Nanobody edits against a mycobacterial membrane protein

The target is an alanine and proline rich membrane protein from Mycobacteriaceae.

Target sequence: MWTWWQARPPRYDEATQAAAADAACAAYTQVRAGVETNTHLAPPGGDSDVTGVLAVAANARVALTGGGQYLLDILDPATPPELAAPIRQFGTKLMQFGTAATAGAPDGDPGQQALKRDLDVLDATIDRLCH

Starting nanobody, numbered sequentially: QVQLQESGGGLVQAGGSLRLSCAASGSTLSRYNNGWYRQAPGKEREFVAGIYPSGGTIYADSVKGRFTISRDNDTVYLQMNSLKPEDTAVYYCAAGGLFTDITSGEYDYWGQGTQVTVSS

In silico complex, binder last:
Amino acid sequence: MWTWWQARPPRYDEATQAAAADAACAAYTQVRAGVETNTHLAPPGGDSDVTGVLAVAANARVALTGGGQYLLDILDPATPPELAAPIRQFGTKLMQFGTAATAGAPDGDPGQQALKRDLDVLDATIDRLCH
Amino acid sequence: QVQLQESGGGLVQAGGSLRLSCAASGSTLSRYNNGWYRQAPGKEREFVAGIYPSGGTIYADSVKGRFTISRDNDTVYLQMNSLKPEDTAVYYCAAGGLFTDITSGEYDYWGQGTQVTVSS
């Protein structure tokens, strides 16, 4: 905790902080739903449908990188830090996961597996904070 | 913390049906990836069926067309029809987070299991 007077960020009243928290949780819920929907799609023609497999993978990557960027862009400065920090971390790790996958990281890649674990922990944390 | 409890197991004749249930406490199941696994004596635990929060389902080849997974907010079900002696096993339900691979068996939460025995 900083003790010198002028280093602390501006204080927001409780109503402003509550509104920012509500908006952050709503955005998180929307991004989470997009990730869930788009990371579990089956290709229309099954596993031998090469174009469909690529399309499903591309949709998943858009949900990850686009969803991550959206979370970082919409965080209001009035958002309580204990909520804003895990949402920011979640958004950053979504983009890392999607970017590495686009660059060719396979499902078994240790970095990708570590990101999945981190994201699941952050998801549980954010869910608890938003309820 | 999610606590899972299976029920509905038992003894059934080949060709018969059973419906397994998995109840959760501590949270609703609707936010989790849910799965059913089974383990026969002397064999490795194997994937049976899974369901995503969106309602999308996936099945092991050995049970497709015979088994149906479903879920409400607090309970996951496995409807097992046209049962065979080969389906004899302890059946486990599982729950994992958004990024848990539903077929890998790396779930965070597991039930204690329920015995299913199919007599020939």

Nothing was measured in the lab: every structure and effect on binding here was predicted by a model.

The first variant, S54N in CDR2, was predicted to bind more tightly than the starting design. Serine had hydrogen bonded to target E36, whereas asparagine reached the backbone of both E36 and T39. The longer amide probably suited the exposed backbone where this helix gives way to a loop. Although binder F99 lost touch with target L64, this variant became the current lead.

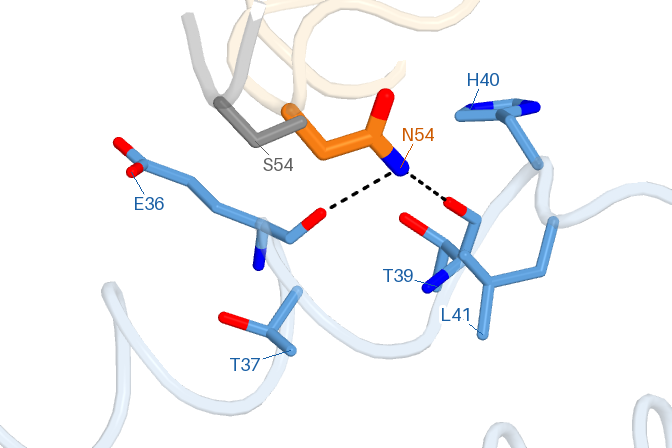
S54N near target E36, T39 and H40, with the old side chain gray, the new one orange and target residues blue. Dashes in these pictures mark polar contacts in a single prediction; the text goes by what most predictions agree on, which may be fewer bonds.

R31S in CDR1, with G97E and F99V in CDR3, was expected to reduce affinity sharply, and the model could not place the binder reliably. In the lead, R31 formed salt bridges with target D123 and D127, and F99 nestled among target V35, F90, L94 and L119. Both side chains shrank, while G97E put an acid beside target D120. Any of these could have hurt.

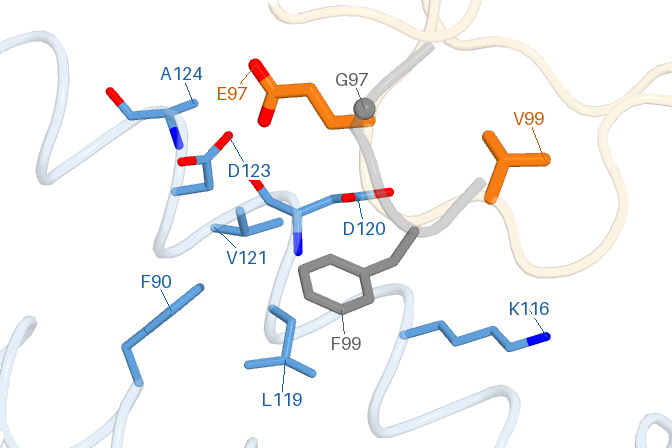
F99V and G97E, overlaid on the earlier pose, near target F90, L119 and D120.

Combining R31N, Y52K and F99L also scored far below the current lead, with no trustworthy binding mode. Asparagine could not supply R31's charge, lysine replaced the CDR2 ring lying against target H40, and leucine offered less hydrophobic surface than F99. Their separate costs could not be untangled.

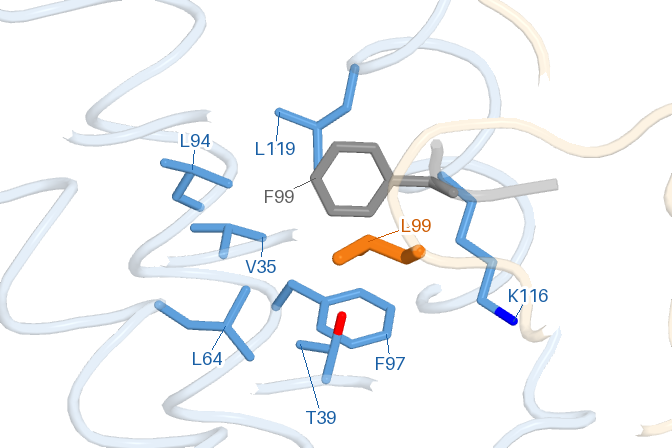
F99L near target V35, L64, L94 and L119.

Y52L alone was predicted to bind much more weakly. Leucine still touched target H40, but binder N54 lost its hydrogen bonds to the backbone of target E36 and T39. This suggested that tyrosine helped position CDR2 in a way that simple hydrophobic contact could not.

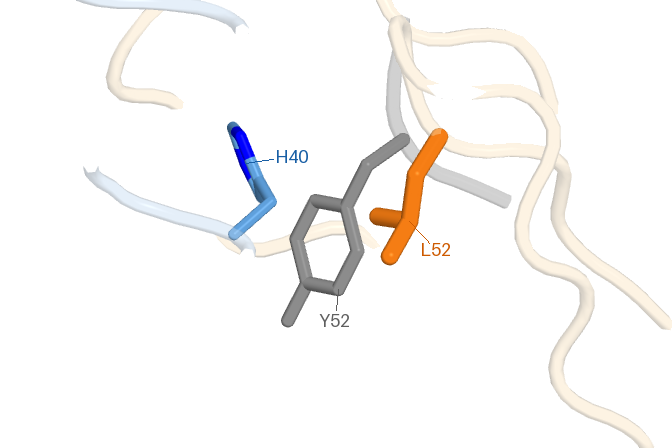
Y52L beside target H40.

The CDR3 pair G96V and L98I outperformed the current lead in silico. Position 96 had no lasting target contact before or after. Isoleucine kept leucine's contact with target R32 and its backbone hydrogen bond to target D120, but dropped those with V35 and E36, so the contacts did not explain the gain. The beta-branched side chains may have steadied the loop. Both edits were carried forward.

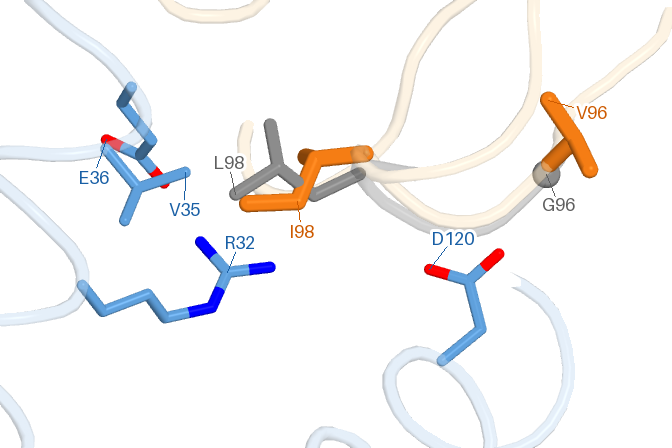
L98I and G96V with target R32, V35, E36 and D120.

For I98P, the predicted effect was negative. Proline still leaned against target R32, but the backbone hydrogen bond to target D120 disappeared, as expected for a residue with no amide hydrogen to donate. Binder R31 also stopped packing against R32. The missing hydrogen bond was a plausible part of the cost.

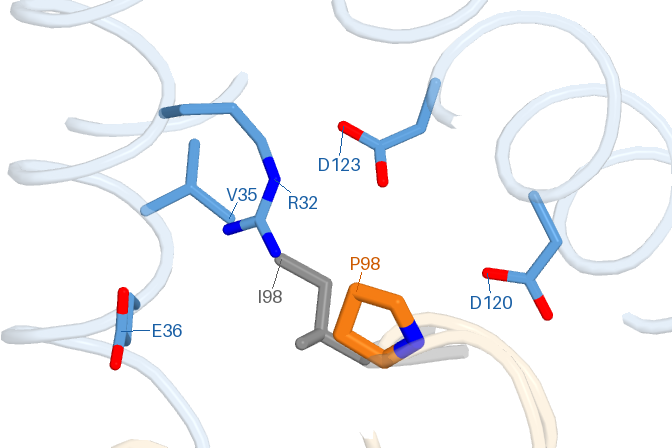
I98P near target R32, E36 and D120.

A variant carrying P53T, G97A and T100A was expected to reduce affinity greatly, and its placement on the target was uncertain. In the lead, CDR2's P53 rested against target E36, G97 only grazed D120, and CDR3's T100 hydrogen bonded to D120. Losing the threonine hydroxyl, the rigid proline or the flexible glycine could each have contributed.

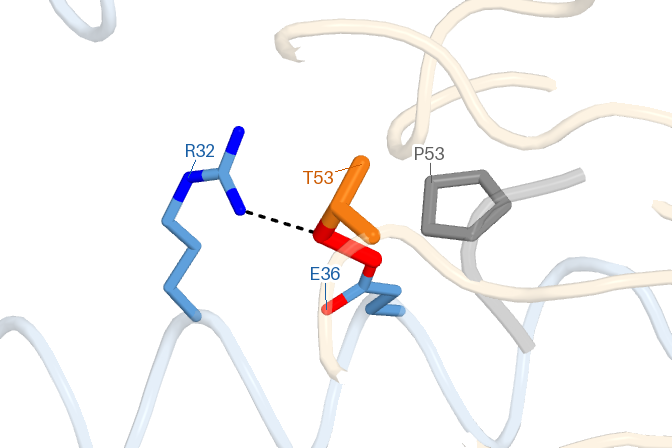
P53T near target R32 and E36.

I98V scored below the current lead. Valine kept both the contact with target R32 and the backbone hydrogen bond to target D120, so no lost interaction accounted for the drop. Being one carbon smaller, it may have filled the space less well.

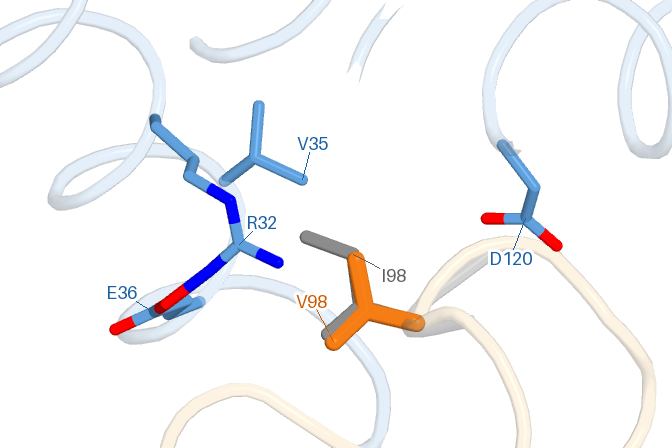
I98V with target R32, V35, E36 and D120.

Together, R31N, N54Y and F99V underperformed badly in silico, leaving no dependable model of the complex. The edits removed R31's charge, exchanged the amide that bonded to the target backbone for a bulky ring, and put a much smaller residue in F99's hydrophobic pocket. All were plausible liabilities.

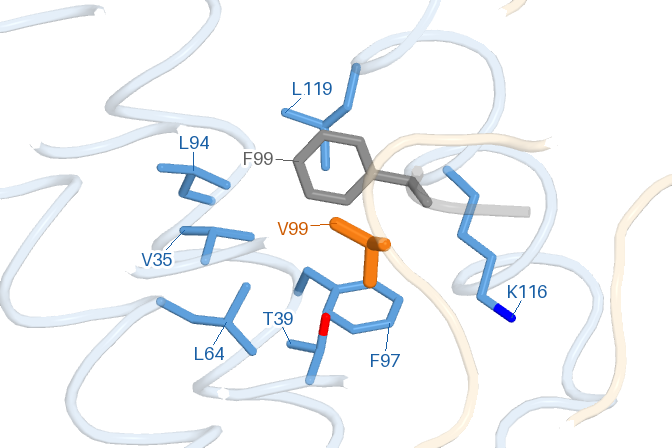
F99V near target V35, L64, L94 and L119.

Y52K with F99L was predicted to bind far more weakly, again without a credible pose. Binder R31 was intact this time, so its charge was evidently not enough to make up for losing both the ring against target H40 and the ring in the pocket.

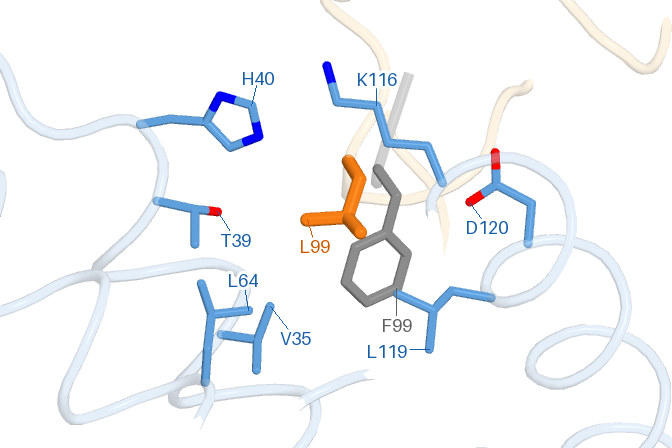
F99L near target V35, L64, K116 and L119.

T57A in CDR2 scored about level with the current lead. Neither threonine nor alanine made steady contact with the target, which fitted a tolerant position outside the interface. The lead stayed as it was.

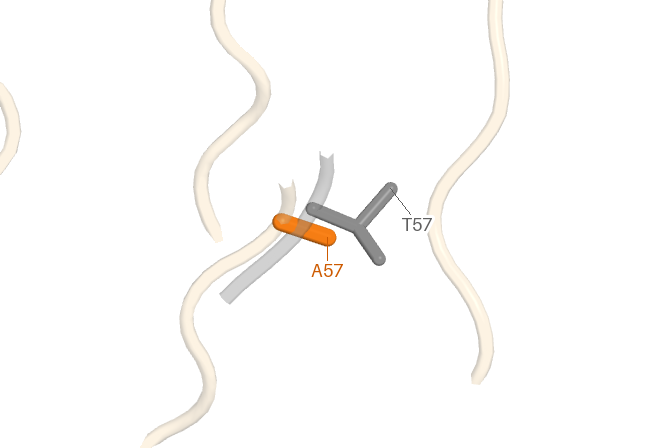
T57A, with no target residue close enough to be drawn.

The predicted effect of P53V, V96A and I98M together was negative. Valine kept proline's contact with target E36, and position 96 still made no steady contact. Methionine retained isoleucine's interactions and also reached target V35. The contacts therefore did not explain the decline, though a looser CDR2 or CDR3 might have.

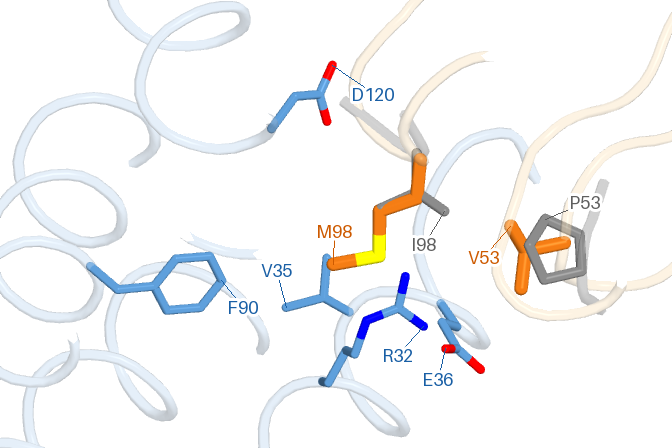
I98M and P53V near target R32, V35, E36 and D120.

G56N and T57A in CDR2, with I102V in CDR3, were expected to enhance affinity. Where glycine had made no steady contact, N56 hydrogen bonded to the backbone of target H40, and binder N54 gained contact with target L41. Positions 57 and 102 stayed clear of the target. Since T57A alone had been neutral, the new amide was the likeliest cause, though I102V could not be excluded. This variant became the current lead.

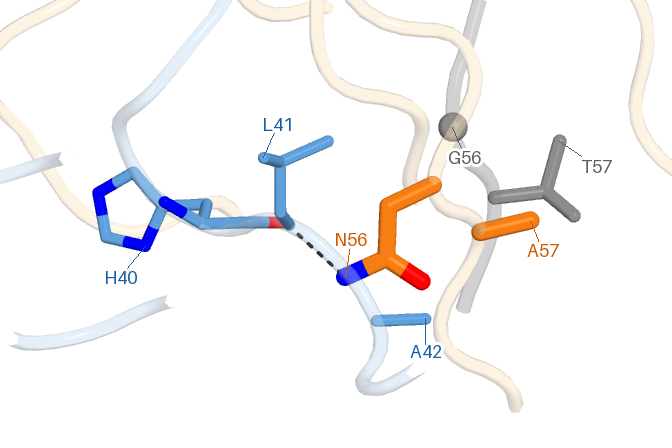
G56N and T57A near target H40, L41 and A42.

R31G was predicted to bind more weakly. Glycine preserved the backbone hydrogen bond to target R32 but gave up the salt bridges to target D123 and D127, along with the packing against R32 and D127. Arginine had sat close to the like charge of R32, but its favorable contacts apparently outweighed that repulsion.

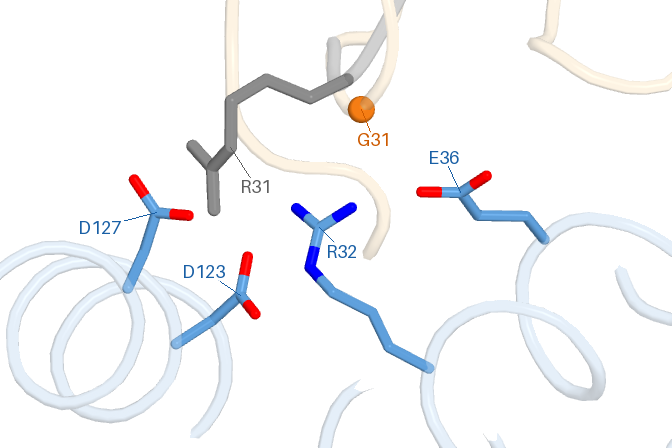
R31G near target R32, D123 and D127.

R31H, N56Q and D101M together scored far below the current lead, and no reliable pose emerged. Histidine, shorter and mostly neutral, was probably a poor partner for target D123 and D127, while glutamine lengthened the amide that had bonded to target H40. Removing CDR3's D101 might have eased repulsion from target D107, but any such benefit was hidden.

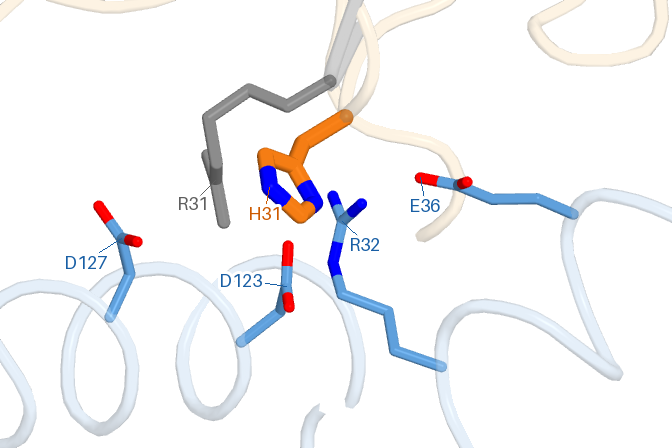
R31H, overlaid on the earlier pose, near target R32, D123 and D127.

For N54L with G97K, the predicted effect was strongly negative, and the binder's position was left in doubt. In the lead, N54 lay against target T37 and L41 and hydrogen bonded to the backbone of T39, a bond leucine's side chain could not make. Lysine might have complemented target D120, but there may have been no room for it at position 97.

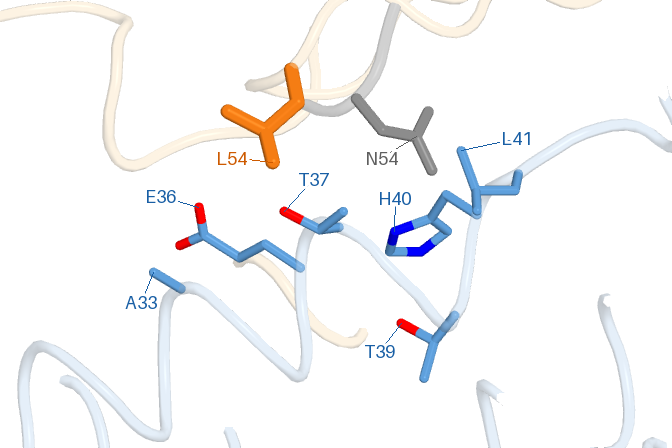
N54L near target E36, T37, T39 and L41.

Y52W, G97L and D101K underperformed by a wide margin in silico, with no convincing placement. The lead's Y52 both touched and hydrogen bonded to target H40, and tryptophan changed that ring's size and polar group. Leucine added bulk beside target D120. Lysine could in principle have attracted target D107, but the combination did not reveal whether it helped.

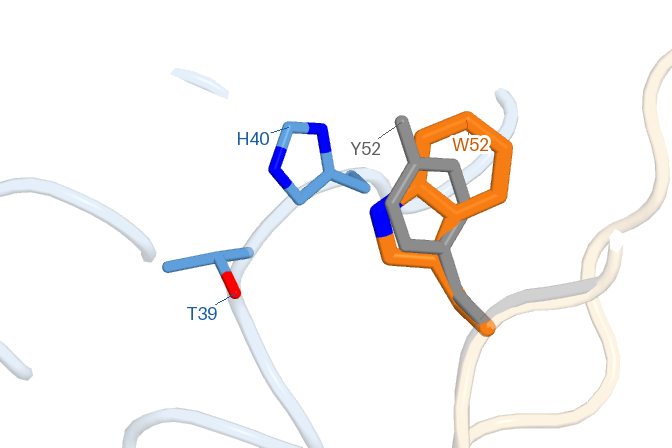
Y52W, overlaid on the earlier pose, near target T39 and H40.

The best design overall carried S54N, G56N, T57A, G96V, L98I and I102V, and was predicted to bind far more tightly than the start. Its interface was modelled with confidence, and in it I98 also touched target V35 and E36.

Final sequence: QVQLQESGGGLVQAGGSLRLSCAASGSTLSRYNNGWYRQAPGKEREFVAGIYPNGNAIYADSVKGRFTISRDNDTVYLQMNSLKPEDTAVYYCAAVGIFTDVTSGEYDYWGQGTQVTVSS

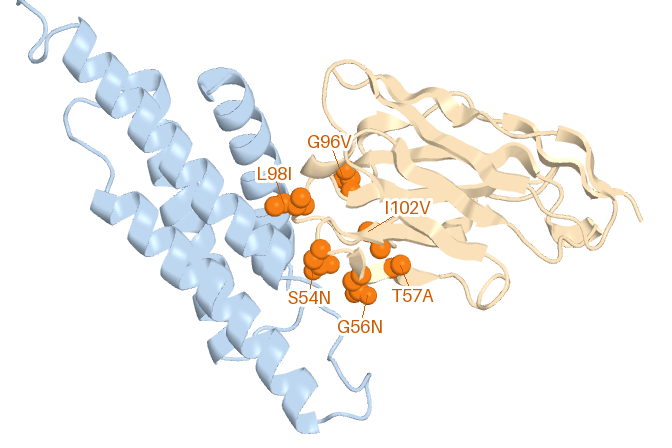
The final complex, with the target pale blue, the binder pale orange and side chains that differ from the start as orange spheres.

Against the target loop spanning T39 to L41, the predictions favored tyrosine at binder position 52 and asparagines at 54 and 56 to hydrogen bond with the backbone. Against the helices, they favored arginine at 31 for target D123 and D127, and isoleucine at 98 beside target R32, with both 98 and T100 bonding to target D120. They also favored keeping phenylalanine at 99, in the pocket lined by target V35, F90, L94 and L119. Binder position 57 tolerated alanine.

The clearest things to avoid, according to the model, were leucine at 52, glycine at 31, and proline or valine at 98. Every variant that replaced G97 or shrank F99 also fared far worse, but always alongside other edits, so the case for keeping those residues was suggestive rather than settled.